# Mutating a nanobody against a Halovibrio DUF2007 protein

The target, a DUF2007 domain-containing protein from Halovibrio: MTQVVSATYNSTMQAVNAYDELISMDFPREKVFFDKDANVVKVIVPDPGQREAQEMLNRHEPVDVQITPYEE

The starting binder, a nanobody (VHH): QVQLVESGGGLAKPGGSLRLSCVATGTDFKIVLAGWYRQAPGKDRELVAEILLRGSTRYADSVKGRFTISRDDAKNAVYLQMSDLKSEDTAVYYCNILALLLGTPDDEVLDYWGQGTRVTVSS

Co-folded model of the target and the binder:
Amino acid sequence: MTQVVSATYNSTMQAVNAYDELISMDFPREKVFFDKDANVVKVIVPDPGQREAQEMLNRHEPVDVQITPYEE
Amino acid sequence: QVQLVESGGGLAKPGGSLRLSCVATGTDFKIVLAGWYRQAPGKDRELVAEILLRGSTRYADSVKGRFTISRDDAKNAVYLQMSDLKSEDTAVYYCNILALLLGTPDDEVLDYWGQGTRVTVSS
């Protein structure tokens, strides 16, 4: 099952750092999204990758993290 | 305060090359994320390429292998090398920078946009 992990941050610097880590860690680049106006980083992952994605996003102290099903 | 000046646009033939430059000027800032966006008439603005502080890059699928983004922190400059240009690349290209303002309390990061430089690719 494919899911979207979305993290919202209190500052743009936190969001950029999370985005940079995901891009640097060989996640498929087309599966990582950064909404700089909202300070939201999203990543689309299959179930085996969900924990790793959450751990990476949580490292940067998000104010909200949501996991939703990916619409194919 | 930060100001962006784009240059390097113009007219090119299919298969040609152009190099866009974006120079950020101001005091006490650092470029955290920089990118090039483009907007063709009647279409939405789209991300073309971006480069992060650590040098990681991302490209739109339509330009992968043809365009290269780079940055020169000593000059506060961001470049887009465009090769193998196609008519579909015709657009106004905008430089976008997230700048960390130094000397301010905590994490003030502001979004700056250039005025745009036109690229036209025609036979």
């Amino acid at each position: 099952m494919t899911q979207v992990v979305s993290a919202t941050y209190n500052s743009t610097m936190q969001a950029v750092n999370a985005y940079d880590e995901l891009i640097s860690m060989d996640f498929p680049r087309e599966k990582v999204f950064f909404d700089k106006d909202a300070n939201v980083v999203k990543v689309i992952v299959p179930d085996p990758g969900q924990r790793e994605a959450q751990e990476m996003l949580n490292r940067h102290e998000p104010v909200d993290v949501q996991i939703t099903p990916y619409e194919e | 305060q930060v100001q962006l000046v784009e240059s390097g646009g113009g007219l090119a033939k299919p298969g040609g090359s152009l190099r866009l430059s974006c120079v950020a000027t101001g005091t006490d800032f650092k470029i955290v994320l920089a990118g090039w966006y483009r907007q063709a008439p009647g279409k939405d603005r789209e991300l073309v390429a971006e480069i992060l502080l650590r040098g990681s890059t991302r490209y739109a699928d339509s330009v992968k292998g043809r365009f290269t983004i780079s940055r020169d922190d000593a000059k506060n400059a961001v470049y887009l090398q465009m090769s193998d240009l196609k008519s579909e690349d015709t657009a106004v290209y905008y430089c976008n920078i997230l700048a960390l303002l130094l000397g301010t309390p905590d994490d003030e990061v502001l979004d700056y946009w250039g005025q745009g430089t036109r690229v036209t690719v025609s036979s």

The site on the target centres on a helical face that mixes nonpolar and aromatic residues (M13, V16, Y19, I23) with polar ones (T12, N17, S24) and the acidic D20. Beside it lie the target's strand residues V32 and F34 and its loop residues K36 and D37. Numbering runs sequentially along each chain and follows no antibody scheme.

All structures and effects on binding here are computational predictions, not measurements. Each candidate is made from, and compared with, the baseline, meaning the best design so far.

## L33A

Binder L33 lies in CDR1, with unknown contacts because the starting design has no reliable placement on the target. What does trimming it to alanine do?

The mutation is predicted to be deleterious and is dropped. The candidate cannot be placed reliably either, so contacts offer no explanation.

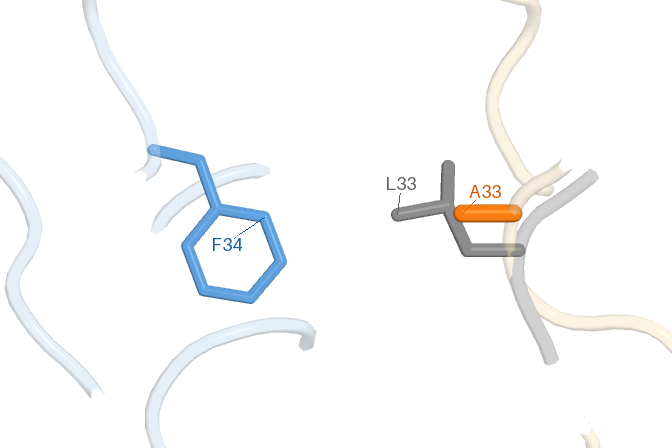
L33A near target F34, with the old side chain gray, the new one orange and target residues blue. Dashes in these pictures mark polar contacts in a single prediction; only those that persist from model to model count as bonds in the text.

## L52V

Binder L52, in CDR2, likewise has no assignable contacts. How does the shorter valine fare?

L52V is predicted to be beneficial and becomes the baseline. A credible complex now emerges, with binder V52 against target Y19, D20 and I23. A compact side chain may let CDR2 approach the helix more closely.

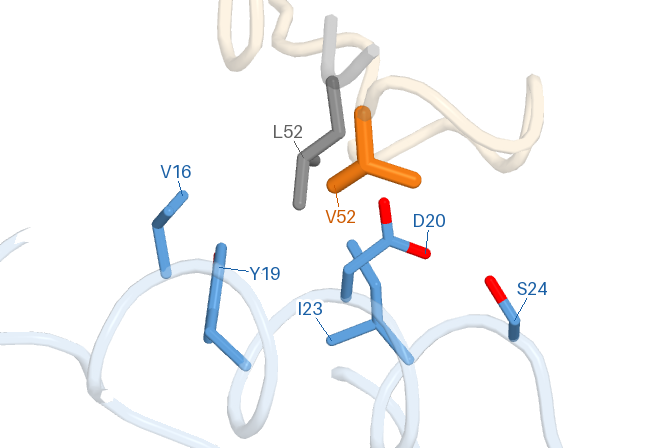
L52V with target V16, Y19, D20, I23 and S24.

## L100Q

In CDR3, binder L100 rests on target M13. Does a polar glutamine change matters?

The predicted effect is neutral, and leucine stays. Q100 also lies against target M13, suggesting that this contact does not need a strictly hydrophobic partner.

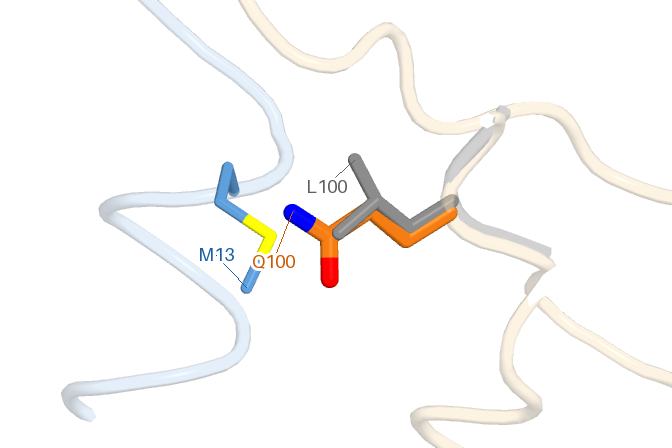
L100Q beside target M13.

## V52H+T57D+R58F

In the binder's CDR2, V52 touches target Y19, D20 and I23, the T57 backbone hydrogen-bonds to target R29, and R58 hydrogen-bonds to target Y19 and the backbone of target V32. What happens with histidine, aspartate and phenylalanine in their places?

Together they are predicted to be strongly deleterious, and none is kept. The complex becomes uncertain. Histidine may crowd the space that suits valine, though the mutations' separate effects are unknown.

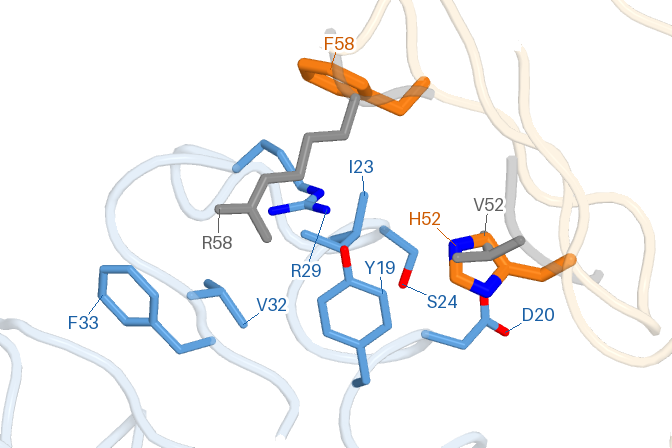
V52H and R58F with target Y19, D20, I23, R29 and V32.

## R54K+R58I+L98F

Binder R54 in CDR2 touches target D20 and S24, forming a salt bridge and a backbone hydrogen bond with D20. Binder R58 bonds to target Y19 and V32, while L98 in CDR3 lies against target F34 and K36. How do lysine, isoleucine and phenylalanine compare?

The prediction is strongly deleterious, so the baseline stands. No dependable binding mode remains. Lysine keeps the charge and phenylalanine the hydrophobicity, but all three mutations alter shape, and none can be singled out.

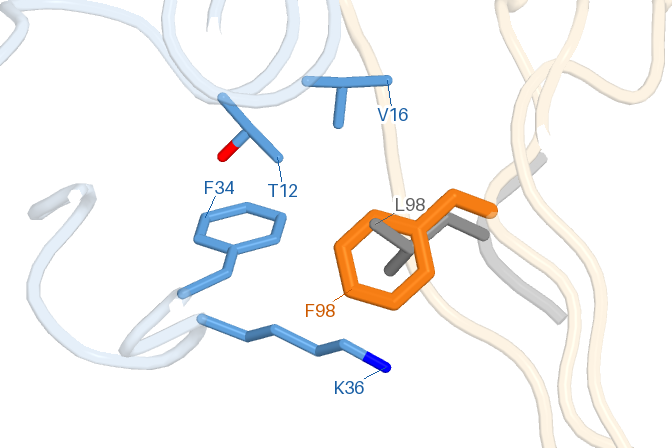
L98F with target T12, V16, F34 and K36.

## R54N+R58K+L100F

Binder R54 pairs with target D20, binder R58 bonds to target Y19 and V32, and binder L100 touches target M13. What if they become asparagine, lysine and phenylalanine?

This set is predicted to be strongly deleterious and is discarded. The binder's position is unresolved. Disturbing both arginines' polar contacts could contribute, but so could the ring at position 100.

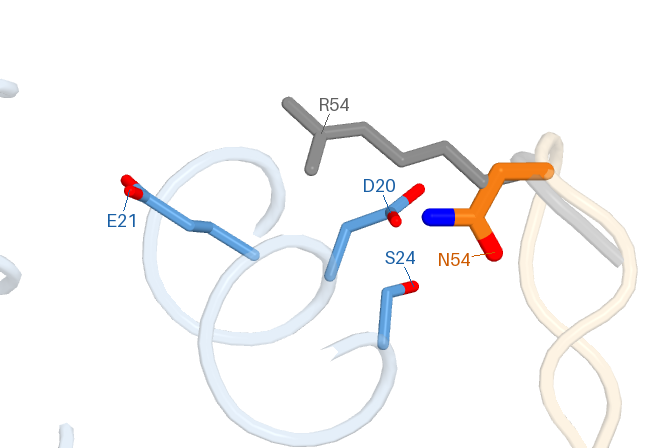
R54N, laid onto the baseline's pose, with target D20, E21 and S24.

## V32I+V52L+L53M

The binder's own V32, in CDR1, touches target V16. Its V52 meets target Y19, D20 and I23, and its L53 backbone hydrogen-bonds to target D20. What comes of three swaps among nonpolar side chains?

They are predicted to be deleterious and are not kept. The candidate has no trustworthy placement. Leucine at 52 is a plausible cause, since it reverses the earlier gain, but it is not isolated here.

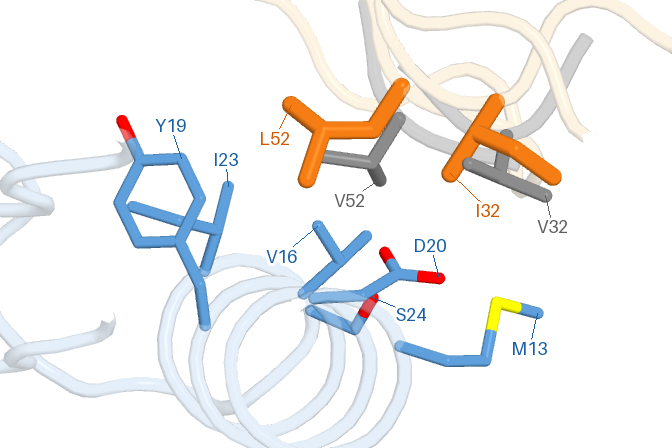
V52L and V32I with target M13, V16, Y19, D20 and I23.

## R54T

Binder R54 reaches target S24 and forms a salt bridge with target D20. How does a small, uncharged threonine do there?

On its own, R54T is predicted to be deleterious, and arginine stays. With the complex no longer well defined, the likely reading is that this version of CDR2 relies on arginine's charge or reach.

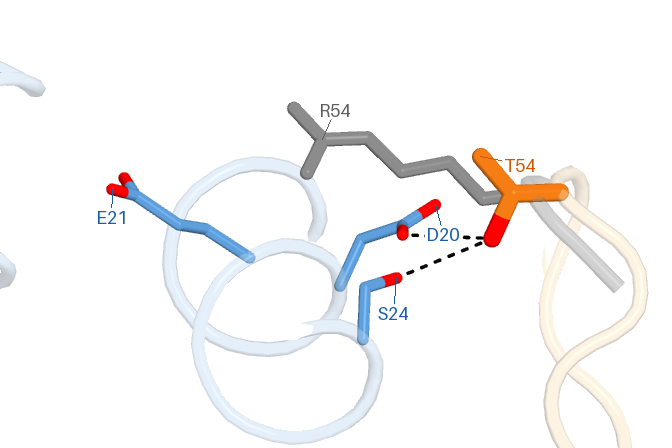
R54T with target D20, E21 and S24.

## L33P

In the current baseline, binder L33 sits against target V16 and F34. What does proline do at this CDR1 position?

A strongly deleterious effect is predicted, and leucine is retained. The candidate finds no convincing fit. Both alanine and proline fall short of leucine, which suggests that its nonpolar reach matters. Proline may also distort the backbone.

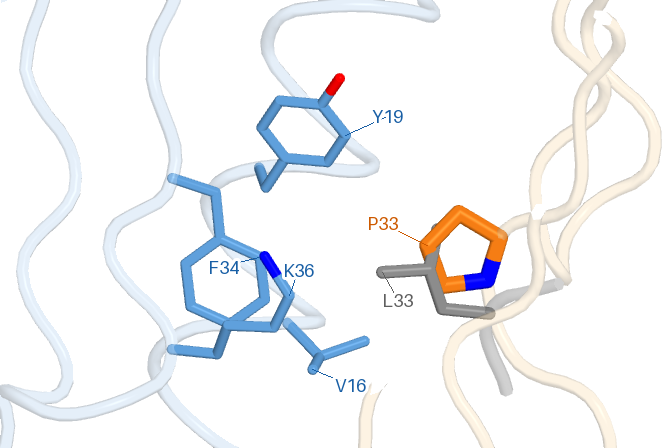
L33P with target V16, Y19, F34 and K36.

## L53Y+R54T+S56H

In CDR2, binder L53 bonds to target D20 through its backbone, and binder R54 supplies the salt bridge to D20. Binder S56 touches target I23 and S24, hydrogen-bonding to the latter. How do tyrosine, threonine and histidine fare together?

The combination is predicted to be beneficial and becomes the baseline. Y53 covers target M13 and V16 and hydrogen-bonds to target N17. T54 and H56 each touch and hydrogen-bond to target D20, and H56 also lies against target I23 and S24.

Elsewhere, binder E50 gains a salt bridge with target K36, and binder V32 shifts from target V16 to M13. Binder L33 loses target V16, and binder V52 loses target Y19. Two neutral hydrogen-bond donors and a new aromatic contact may more than replace the arginine, but the credit belongs to the set.

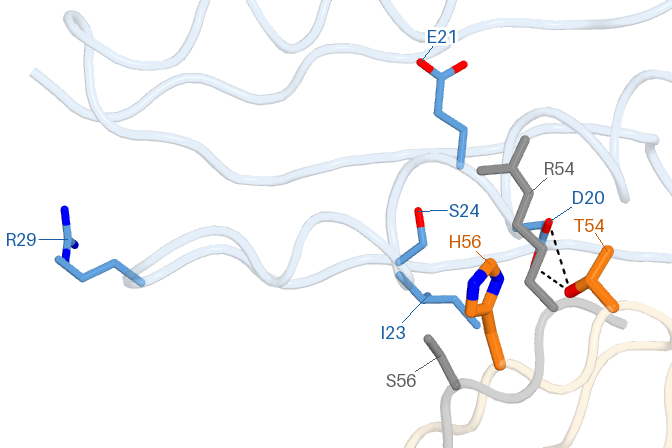
S56H and R54T with target D20, E21, I23, S24 and R29.

## V109P

Binder V109, in CDR3, leans on target T12 and M13. What is the effect of proline here?

It is predicted to be neutral, so valine remains. P109 keeps both contacts, while binder E108 now touches target S11 and hydrogen-bonds to the backbone of target T12. These additions bring no clear gain, perhaps because they lie at the rim of the site.

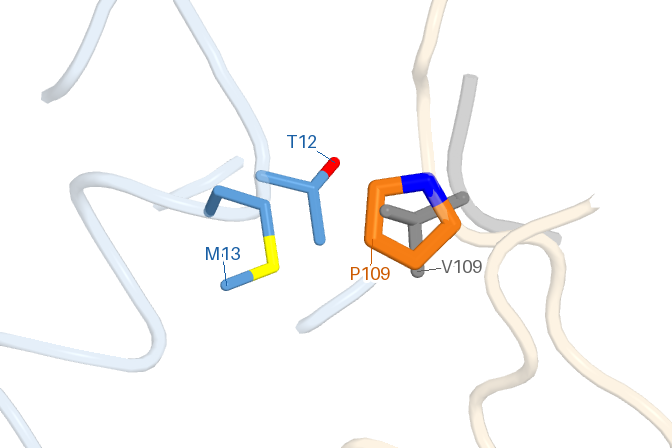
V109P with target T12 and M13.

## V52R

Binder V52 now rests against the target's acidic D20. What happens when it becomes a positively charged arginine?

V52R is predicted to be strongly deleterious and is rejected. No reliable complex is obtained. As with leucine, the side chain is probably too large for this position, despite its complementary charge.

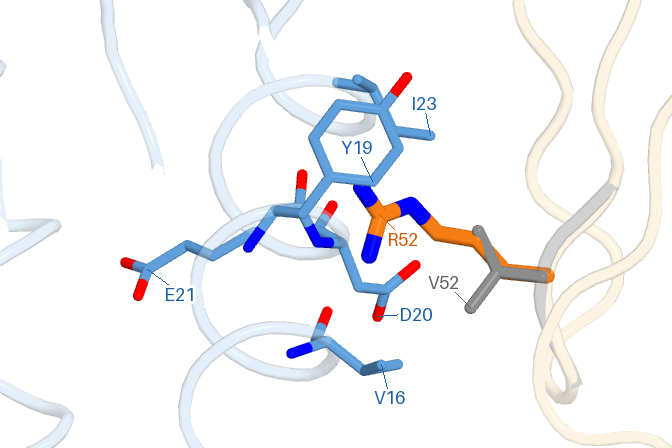
V52R, laid onto the baseline's pose, with target V16, Y19, D20, E21 and I23.

## E50V+H56F+R58W

In CDR2, binder E50 hydrogen-bonds to target Y19 and pairs with target K36, while binder H56 bonds to target D20. Binder R58 touches target I23 and bonds to target Y19 and V32. What if all three become more hydrophobic?

The predicted result is strongly deleterious, leaving the baseline unchanged. The binder's placement becomes doubtful. Valine and phenylalanine cannot reproduce the polar contacts, and tryptophan may be too bulky, but their shares are unknown.

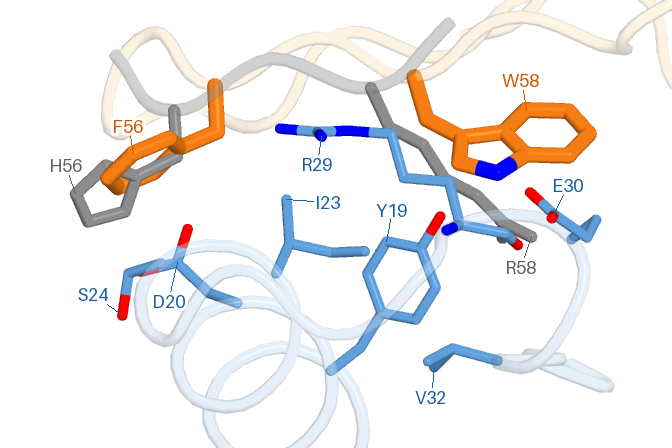
H56F and R58W with target Y19, D20, I23, S24 and V32.

## V32I

Binder V32 in CDR1 touches target M13. Does isoleucine's extra carbon matter?

The mutation is predicted to be neutral and is not carried forward. I32 still meets target M13, while binder V109 loses its contact with that residue. The position seems to accept either side chain.

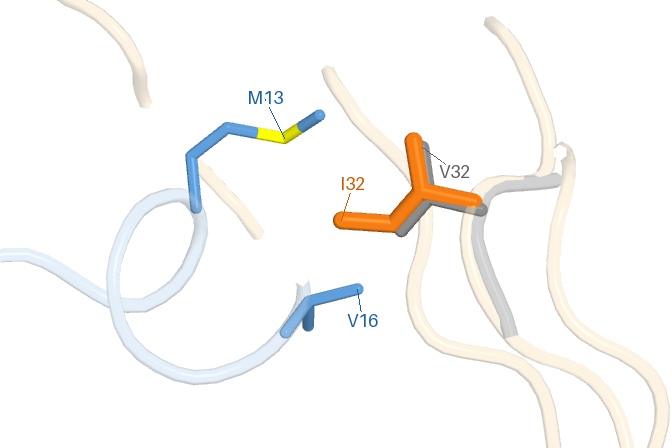
Binder V32I with target M13 and V16.

## Y53W

Binder Y53 spans target M13 and V16 and hydrogen-bonds to target N17. How does the larger tryptophan compare?

Tryptophan is predicted to be deleterious, so tyrosine stays. W53 keeps target M13 and the N17 bond but loses V16, and binder V109 loses target M13. The double ring probably matches this stretch of helix less well.

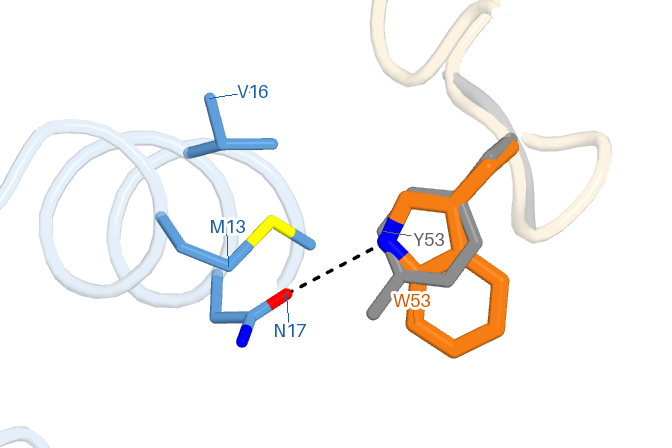
Y53W with target M13, V16 and N17.

## T54R

Binder T54 touches and hydrogen-bonds to target D20. What does returning to arginine do?

The reversal is predicted to be strongly deleterious, and threonine is kept. R54 forms a salt bridge with target D20 in place of threonine's hydrogen bond, while the bridge between binder E50 and target K36 disappears. The preference apparently depends on the binder's neighbouring residues: arginine does better beside L53 and S56, threonine beside Y53 and H56.

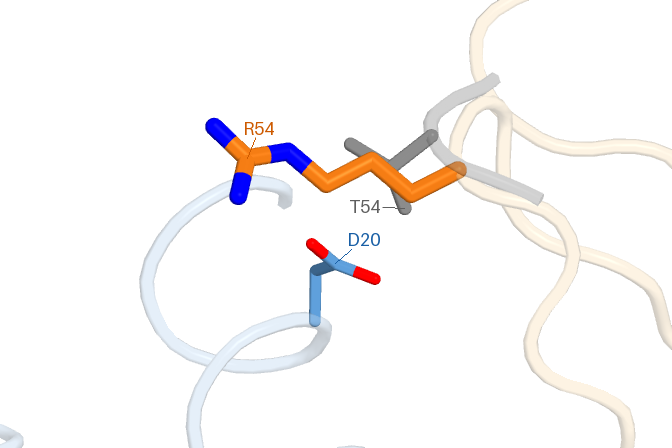
T54R beside target D20.

## R58L

Binder R58 touches target I23 and hydrogen-bonds to target Y19 and the backbone of target V32. How does a nonpolar leucine fare?

R58L is predicted to be beneficial and joins the baseline. L58 gives up the hydrogen bonds and nestles against target Y19 and I23. Covering this nonpolar patch may be worth more than bonds from a flexible, charged side chain. Phenylalanine, isoleucine, lysine and tryptophan appear here only alongside other mutations, so those setbacks do not show that arginine is needed.

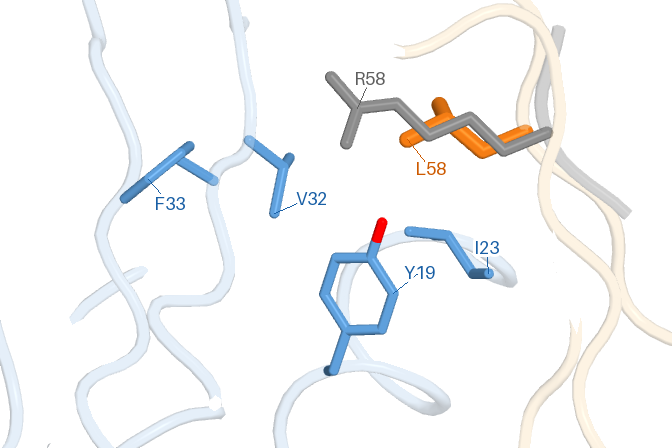
R58L with target Y19, I23, V32 and F33.

## L52V+L53Y+R54T+S56H+R58L

The best design overall carries these five CDR2 mutations. It is predicted to bind far better than the start, with a confidently modelled interface.

Its sequence: QVQLVESGGGLAKPGGSLRLSCVATGTDFKIVLAGWYRQAPGKDRELVAEIVYTGHTLYADSVKGRFTISRDDAKNAVYLQMSDLKSEDTAVYYCNILALLLGTPDDEVLDYWGQGTRVTVSS

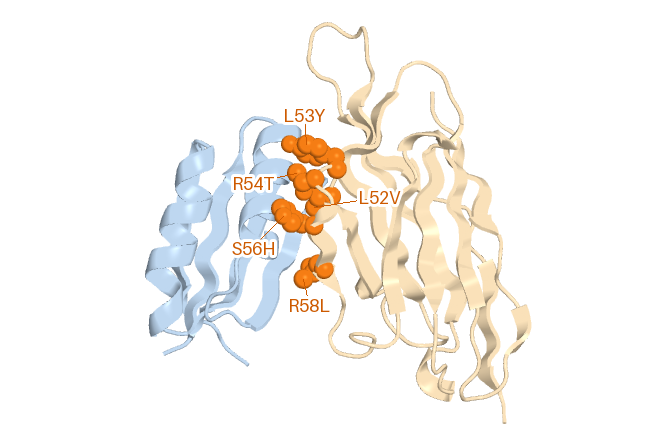
The whole final complex, with the target pale blue, the binder pale orange and side chains that differ from the start as orange spheres.

## What this target wants from a binder

The predictions favor a CDR2 fitted closely to the target helix. That means a compact valine at 52, a tyrosine at 53 reaching target M13, V16 and N17, and a leucine at 58 over target Y19 and I23. Threonine at 54 and histidine at 56, favored as a set with that tyrosine, supply hydrogen bonds to target D20.

Around this core, binder L33 and L98 give nonpolar cover to target F34, while binder E50, Y37 and N96 offer polar partners to target K36. Of these, only L33 is tested alone. Near target M13, the binder tolerates V32I, L100Q and V109P without predicted gain.

The predictions disfavor larger residues at binder position 52, tryptophan at 53, alanine or proline at 33, and making 50, 56 and 58 hydrophobic all at once. They also disfavor arginine at 54 once Y53 and H56 are present: around target D20, fit appears to count for more than opposite charge.